# Tuning a nanobody against ribosomal-protein-S18p-alanine acetyltransferase

The target was ribosomal-protein-S18p-alanine acetyltransferase from Gammaproteobacteria, possibly one domain of it: MNNPKTLSSLLIIDDQVLGYFVATHSPDSVDLLNICIHPEHQHQGLGTQLFDYLTQQLQALSLNTIFIEVRASNKSALLFYQKLGFNVIDSRKKYYSNGEDAKILRLQIR

The starting binder was a nanobody: EVQLVESGGGLVQAGGSLRLSCAASGFSIEDYMMTWYRQAPGKEREWVAAIDPVGNQFYADSVKGRFTISRDNSKNTVYLQMNSLKPEDTAVYYCNVMGNGDSLSGAAYWGQGTQVTVSS

Predicted structure:
């Protein structure tokens, strides 16, 4: 029986949550469900720091493939993930409940 | 419109219990990390508890073992069960959510708060 396993972490500075990630993993891959930085603290490298922490956790689990689903309209998230090395591998029409398309991105960790 | 409305605060004696509610509208709580904060007089607002989209619970050390965060997705509501209350828990308690650029437009949203007062 394969139960999904989760990796979640909070970025806390001075008793404030400035960001978080939520991921689930199977024996051979990871789905990044959400990674978020507080709006007032964006553009300070915190997103990259959280992502680096996530990849360290995955290395400890011998997992090297990450998938994420991104709304096609979310251009800033698409650019951020592509800068981290993600590639768009699929596009699905009307994937979200509001009728918006999804981009499916994948990253292989070396 | 995104709204968070806290309720359930009040006056309670030390050792007592309260259950706070955060009713959400304008988005589905099941997709986001939902967080409780508190602000005591003269102090900065501080994180208390969080529950993530898959149900993992997180607590500040000062409340661990005494507070329990939960949610009911069918009511779009987050709860904070507070047991073994201490005078140090006296604060205005706030519910919070952060967005990632979709239904919440990348913003952080706060409720108006509910006062909890613990008398010795």
């Amino acid at each position: 029986m394969n139960n999904p396993k989760t990796l979640s972490s909070l970025l806390i500075i001075d008793d404030q949550v400035l960001g978080y990630f939520v991921a689930t993993h199977s024996p051979d891959s990871v789905d990044l469900l959400n990674i978020c930085i507080h709006p007032e603290h964006q553009h300070q490298g915190l997103g990259t720091q959280l992502f680096d922490y996530l990849t360290q956790q995955l290395q400890a689990l011998s997992l090297n493939t990450i998938f994420i689903e991104v709304r096609a309209s979310n251009k800033s998230a698409l650019l951020f993930y592509q800068k981290l090395g993600f590639n768009v591998i699929d596009s699905r029409k009307k994937y979200y409940s509001n009728g918006e398309d999804a981009k499916i991105l994948r990253l292989q960790i070396r | 419109e995104v709204q968070l409305v806290e309720s359930g605060g009040g006056l309670v004696q030390a050792g007592g219990s309260l259950r706070l509610s955060c009713a959400a509208s304008g988005f589905s709580i099941e997709d986001y990390m939902m967080t409780w904060y508190r602000q005591a007089p003269g102090k900065e607002r501080e994180w208390v508890a969080a529950i993530d989209p898959v149900g993992n619970q997180f607590y500040a050390d000062s409340v661990k073992g005494r507070f329990t965060i939960s949610r009911d997705n069918s009511k779009n509501t987050v709860y904070l069960q507070m047991n073994s209350l201490k005078p140090e828990d006296t604060a205005v308690y706030y519910c919070n959510v952060m967005g990632n650029g979709d239904s919440l437009s990348g913003a952080a949203y706060w409720g108006q708060g509910t006062q909890v007062t613990v008398s010795s």

The modelled site lay mostly on the target's β-strands. The nanobody's CDR2 met target Thr6, Ser8, Leu10 and Val22, and CDR1 met Leu10 and Tyr20. Framework residues covered Leu10, Ile12 and Asp15 to Val17, while CDR3 reached Tyr20, Asn34, His38, Pro39 and Arg71.

All structures and outcomes here come from computation, and none was measured. Each mutant was built from, and compared with, the best design so far, called the parent. Replacements are always in the nanobody, and numbering is sequential along each chain, without an antibody scheme.

## 1. M33A, P53G, G101D and D102E

Met33 in CDR1 lay against target Leu10 and Tyr20, and Pro53 in CDR2 against Val22. In CDR3, Gly101 grazed Asn74 and Asp102 rested on Arg71. Predicted binding was weaker, and the mutant could not be placed reliably. Trimming Met33 and Pro53 may have removed useful nonpolar surface, but no single replacement could be blamed.

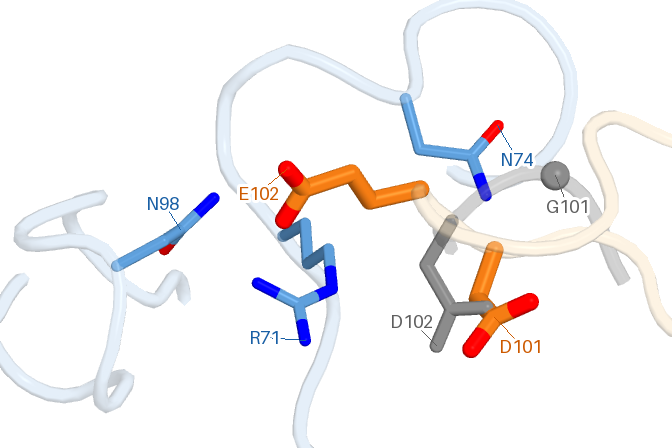
D102E and G101D on the parent's pose near target Arg71, Asn74 and Asn98, with old side chains gray, new ones orange and target residues blue. Each close-up shows one of several predicted models, with close polar atoms joined by dashes; only those that persist from model to model count as bonds in the text.

## 2. M98Y

Met98 in CDR3 touched target Tyr20 and His38. With tyrosine there, predicted binding was stronger, and this mutant became the parent. Tyr98 kept those contacts, extended to Cys36, Ile37 and Pro39, and hydrogen-bonded to the backbone of Val17 and Gly19. Its own backbone bonded to Tyr20. Tyrosine probably suited the spot because its ring covers a broad surface while its hydroxyl can pair with exposed backbone groups.

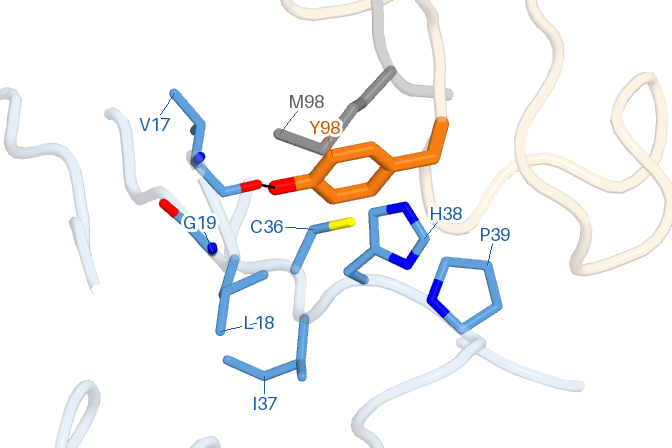
M98Y among target Val17, Gly19, Cys36, Ile37, His38 and Pro39.

## 3. N100M

Asn100 in CDR3 hydrogen-bonded to the backbone of target Ile35 and leaned on Cys36. The replacement left predicted binding about the same, so the parent stayed. Met100 gave up the bond but touched Ala77 as well as Cys36, apparently an even trade.

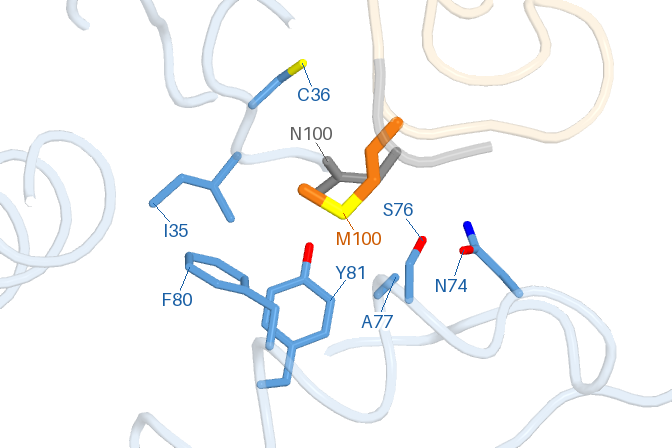
N100M near target Ile35, Cys36 and Ala77.

## 4. Y32I, G99L, D102Q and A107F

Tyr32 in CDR1 only brushed target Tyr20. In CDR3, Gly99 skimmed Tyr20 and Cys36, Ala107 skimmed Pro39, and Asp102 had no lasting contact in this parent. Predicted binding became far weaker, with no dependable model of the complex. Such light contacts did not explain the loss, though added bulk at 99 or 107 might have disturbed the loop.

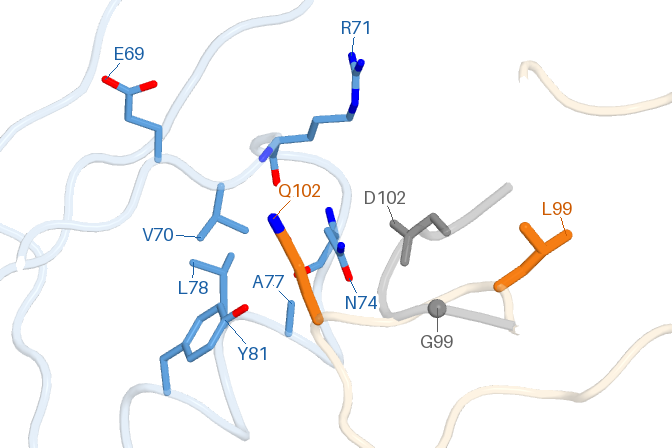
D102Q and G99L on the parent's pose, with target Glu69, Arg71, Asn74 and Tyr81.

## 5. M33L, N56T, S103G and L104I

Met33 rested on target Leu10 and Tyr20, and Asn56 in CDR2 hydrogen-bonded to Ser8. Ser103 and Leu104 in CDR3 had no consistent partner. This combination gave stronger predicted binding and was carried forward as the parent.

Leu33 kept methionine's contacts and added a hydrogen bond from its backbone to Tyr20, while the equivalent bond from nanobody Tyr98 disappeared. Thr56 both bonded to Ser8 and nestled against it, and nanobody Phe58 now reached Ser9. Gly103 and Ile104 stayed clear of the target. A snugger fit along the strands was plausible, but the credit belonged to the four replacements together.

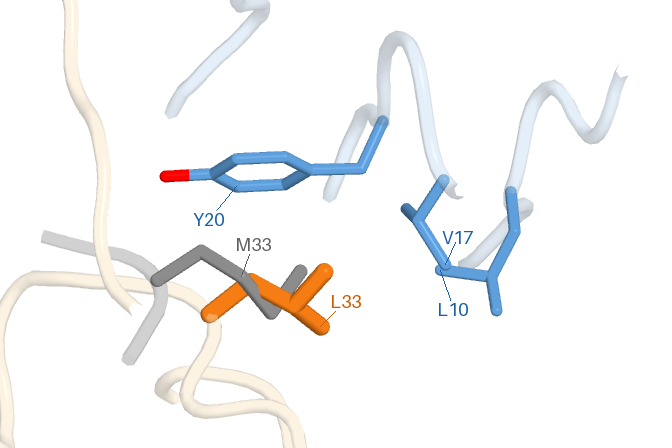
M33L beside target Leu10, Val17 and Tyr20.

## 6. L33I

Leu33 lay against target Leu10 and Tyr20, with its backbone bonded to Tyr20. Its isomer made predicted binding far weaker, and no trustworthy pose emerged. Isoleucine branches right next to the backbone, unlike leucine or methionine, so this position probably needed a particular shape as well as hydrophobicity.

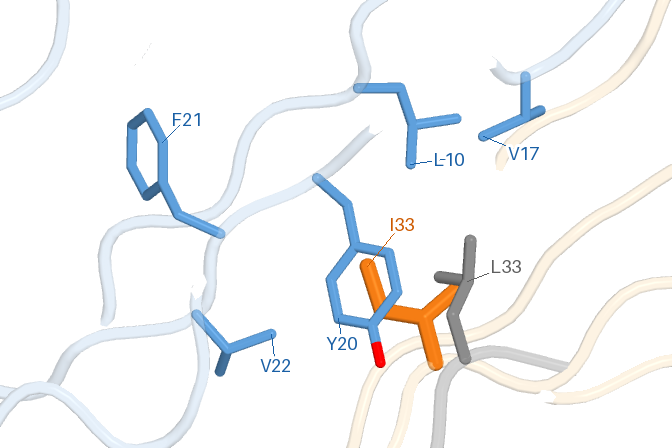
L33I with target Leu10, Val17, Tyr20 and Val22.

## 7. N100M

In the newer parent, Asn100 still bonded to the backbone of target Ile35 and touched Cys36. Predicted binding was again essentially unchanged, and methionine was not adopted. This time it met Cys36 and Phe80, while nanobody Val54 lost touch with Thr6. Nonpolar contact again seemed to offset the missing hydrogen bond.

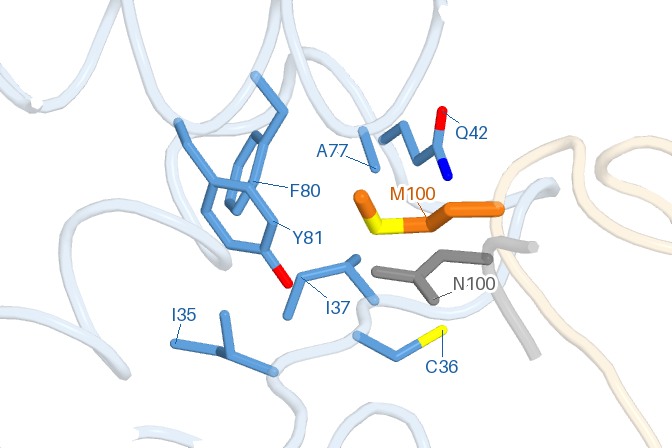
N100M near target Ile35, Cys36 and Phe80.

## 8. D31V, V54Y, T56L and D102R

The backbone of Asp31 in CDR1 bonded to target Asn34. Val54 in CDR2 touched Thr6 and Val22, Thr56 bonded to Ser8, and Asp102 lay against Arg71. The mutant was predicted to bind far more weakly and had no reliable placement. Leucine could not supply threonine's side-chain hydrogen bond, and arginine at 102 might have repelled Arg71, but neither idea was tested alone.

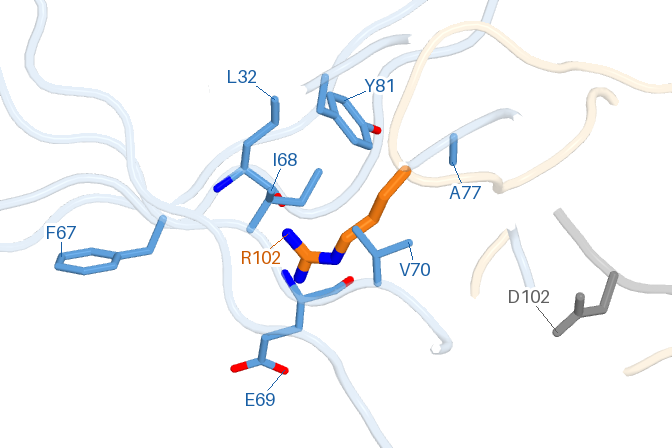
D102R on the parent's pose, with target Phe67, Glu69, Val70 and Tyr81.

## 9. T35N, D52L, V54Q and G99T

Asp52 in CDR2 hydrogen-bonded to target Ser8 and touched Val22, and Val54 met Thr6 and Val22. Thr35 in CDR1 and Gly99 only grazed Val17 and Cys36, respectively. Far weaker predicted binding followed, and the pose was uncertain. The set made a hydrogen-bonding position nonpolar and its nonpolar neighbour polar, which may have mismatched CDR2 to the strands.

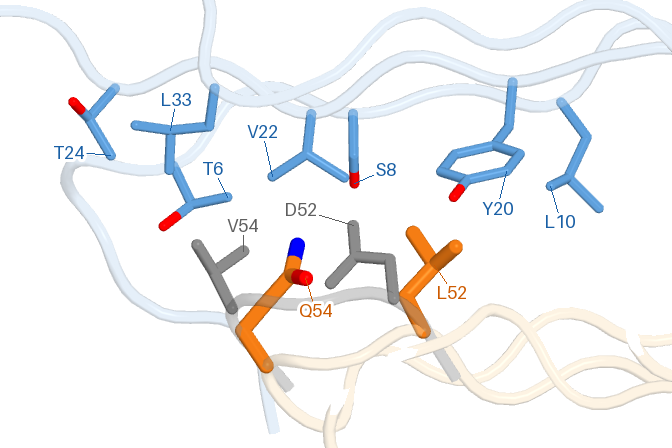
V54Q and D52L near target Thr6, Ser8 and Val22.

## 10. Y98E

Tyr98 bonded to the backbone of target Val17 and Gly19 and lay against Tyr20, Ile37, His38 and Pro39. Glutamate left predicted binding far weaker. It merely brushed Val17, Leu18, Gly19 and His38, and nanobody Ala108 lost its contact with His38. The likely problem was that a carboxylate could neither fill the ring's space nor donate a hydrogen bond, and is costly to bury.

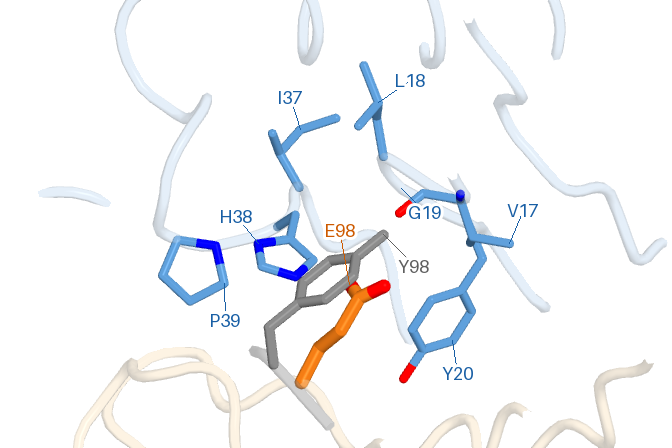
Y98E among target Val17, Gly19, Tyr20, His38 and Pro39.

## 11. D52Q, T56Q, Y98L and G99W

Asp52 and Thr56 both bonded to target Ser8, Tyr98 spanned the backbone of Val17 and Gly19 and the surface around His38, and Gly99 skimmed Cys36. Predicted binding was far weaker here.

Gln52 bonded to the backbone of Ser9 and Phe21, Gln56 still bonded to Ser8, and Trp99 hardly met the target. Leu98 touched Tyr20, Cys36 and His38 but lacked tyrosine's bonds to Val17 and Gly19, and nanobody Phe58 lost Ser8 and Ser9. The new hydrogen bonds apparently did not make up for what the set removed.

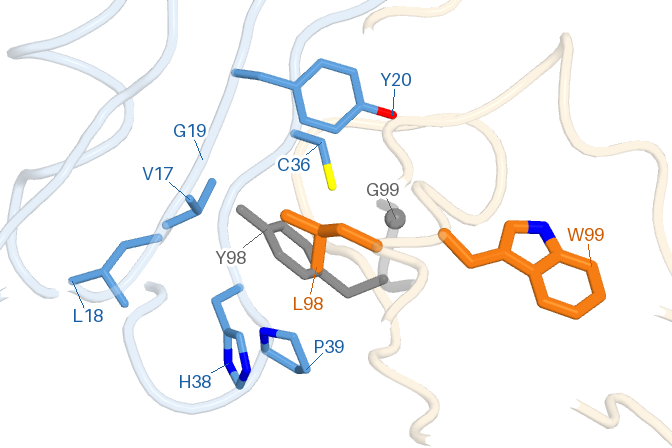
Y98L and G99W with target Val17, Gly19, Tyr20, Cys36 and His38.

## 12. F58L

Phe58 in CDR2 covered target Ser8, Ser9 and Leu10. With leucine in its place, predicted binding was far weaker. The pose shifted, and Leu58 met Leu10 and Ile12. Nanobody Tyr37 lost its hold on Gln16 and Val17, and Leu33 lost its bond to Tyr20. Nanobody Arg45 gained a salt bridge to Glu40, but Asp61 came near the like-charged target Asp15. The flat ring probably helped seat the whole nanobody.

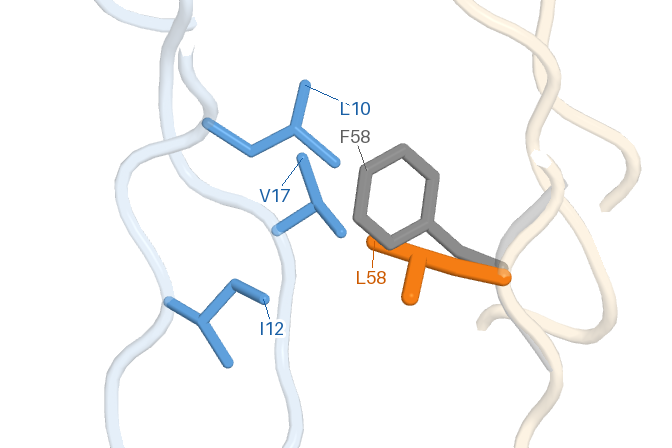
F58L near target Leu10, Ile12 and Val17, with the parent laid onto the mutant's pose.

## 13. G101N

Gly101 made only glancing contact with target Asn74. Asparagine made no real difference to predicted binding and was not kept. It just brushed Asn34, suggesting a position at the rim of the interface.

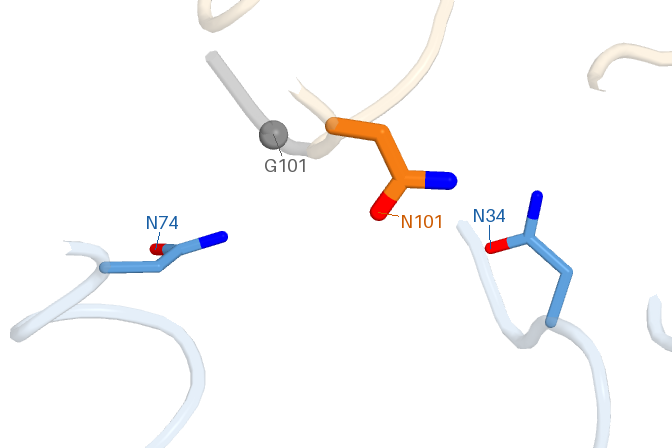
G101N near target Asn34 and Asn74.

## 14. T56D

Thr56 sat against target Ser8 and hydrogen-bonded to it. Predicted binding was weaker with aspartate. Asp56 bonded to both Thr6 and Ser8 but no longer nestled against Ser8, while nanobody Pro53 lost Val22 and Phe58 lost Ser9. Close fit seemed to matter more than an extra bond, and a second negative charge near nanobody Asp52 may also have hurt.

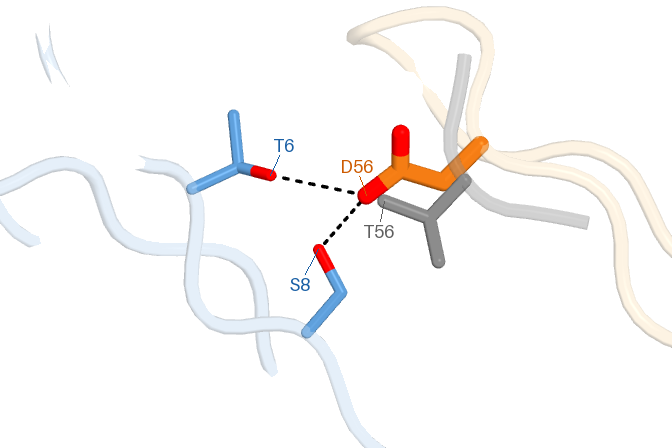
T56D beside target Thr6 and Ser8.

## 15. G101Y

Gly101, which grazed target Asn74, was given a large aromatic side chain. Predicted binding held roughly level, and the parent was retained. Tyr101 lay against Asn74 and Ala77, and nanobody Asn100 gained a bond to Gln42. As with asparagine, the rim appeared to have room but to offer little reward.

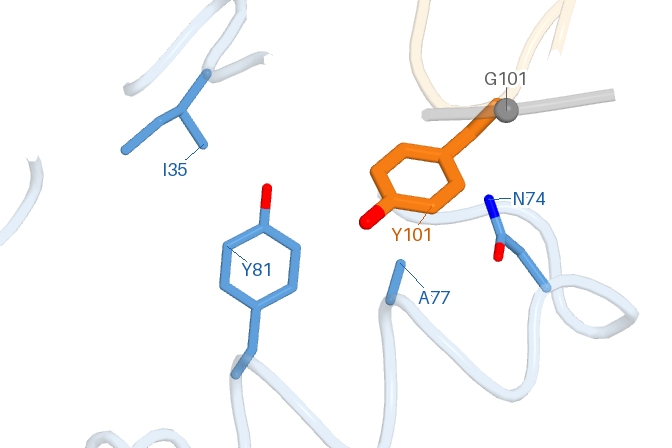
G101Y with target Ile35, Asn74, Ala77 and Tyr81.

## 16. L33F, A50M, D52S and Y98R

Leu33 met target Leu10 and Tyr20, Ala50 in CDR2 brushed Leu10, and Asp52 bonded to Ser8 and touched Val22. Tyr98 lay between Val17, Tyr20 and His38. The result was far weaker predicted binding, without a credible pose. Larger side chains may have crowded Leu10, and positions 33 and 98 had each proved sensitive alone, but the causes could not be separated.

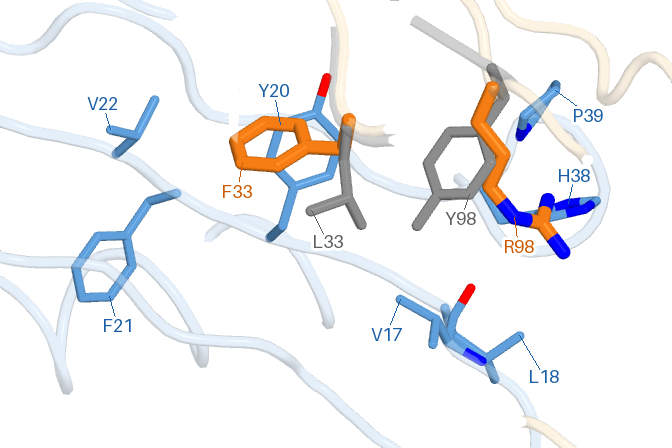
Y98R and L33F on the parent's pose, with target Val17, Tyr20, His38 and Pro39.

## 17. T35S, Y98N, G106E and A108T

Thr35 grazed target Val17. In CDR3, Tyr98 bonded to the backbone of Val17 and Gly19, Gly106 skimmed Pro39, and Ala108 rested on His38. Together, the replacements made predicted binding far weaker.

Glu106 touched Pro39 and bonded to Gln42, but Ser35 had no stable contact, Thr108 only brushed Pro39, and Asn98 scarcely reached His38 and Pro39. Nanobody Leu33, Trp47 and Pro53 also lost contacts. Losing the tyrosine was a likely contributor, given the Y98E result.

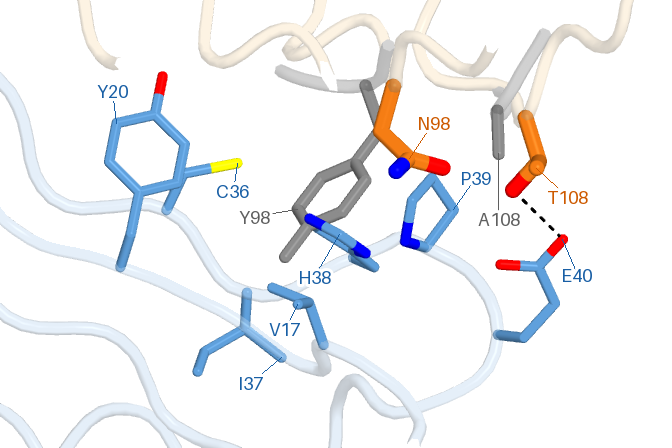
Y98N and A108T with target Val17, Tyr20, His38 and Pro39.

## 18. A108S

Ala108 lay against target His38. Serine brought no appreciable change in predicted binding, so alanine stayed. Ser108 kept the contact and added a hydrogen bond to His38, which may simply have replaced bonds to water.

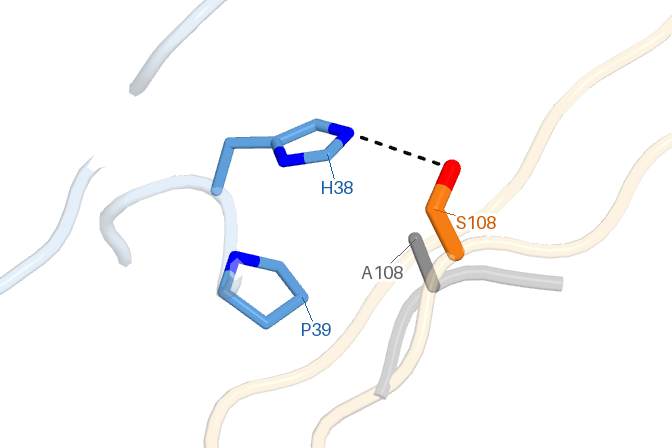
A108S beside target His38 and Pro39.

## The final design

The best design overall was mutant 5, carrying M33L, N56T, M98Y, S103G and L104I: EVQLVESGGGLVQAGGSLRLSCAASGFSIEDYLMTWYRQAPGKEREWVAAIDPVGTQFYADSVKGRFTISRDNSKNTVYLQMNSLKPEDTAVYYCNVYGNGDGISGAAYWGQGTQVTVSS

Its predicted binding was far stronger than that of the starting nanobody, and its modelled interface was moderately confident.

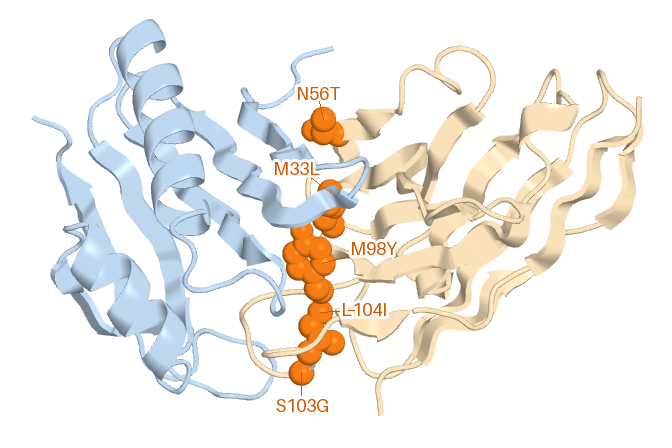
The final complex, with the target pale blue, the nanobody pale orange and side chains that differ from the start as orange spheres.

## What this target wants from a binder

The predictions favored shape-matched side chains along the target's strands. Tyrosine at nanobody position 98 supplied a ring against Tyr20 and Ile37 to Pro39, plus bonds to the backbone of Val17 and Gly19. Phenylalanine at 58 covered Ser8 to Leu10. Position 33 accepted methionine or leucine against Leu10 and Tyr20, and position 56 suited a small, neutral hydrogen-bonding partner for Ser8, such as threonine.

Nanobody Asp52, Pro53 and Val54 met the patch of Thr6, Ser8 and Val22, but changed only in groups, so their individual needs stayed uncertain. Framework Tyr37, Arg45 and Trp47 held target Asp15 to Val17 and were never varied. Positions 100, 101 and 108 tolerated the replacements tried singly, without predicted gain.

The predictions argued against isoleucine at 33, aspartate at 56, leucine at 58 and removing the ring at 98. They also gave little reason to add hydrogen bonds or rim contacts at the expense of the central fit.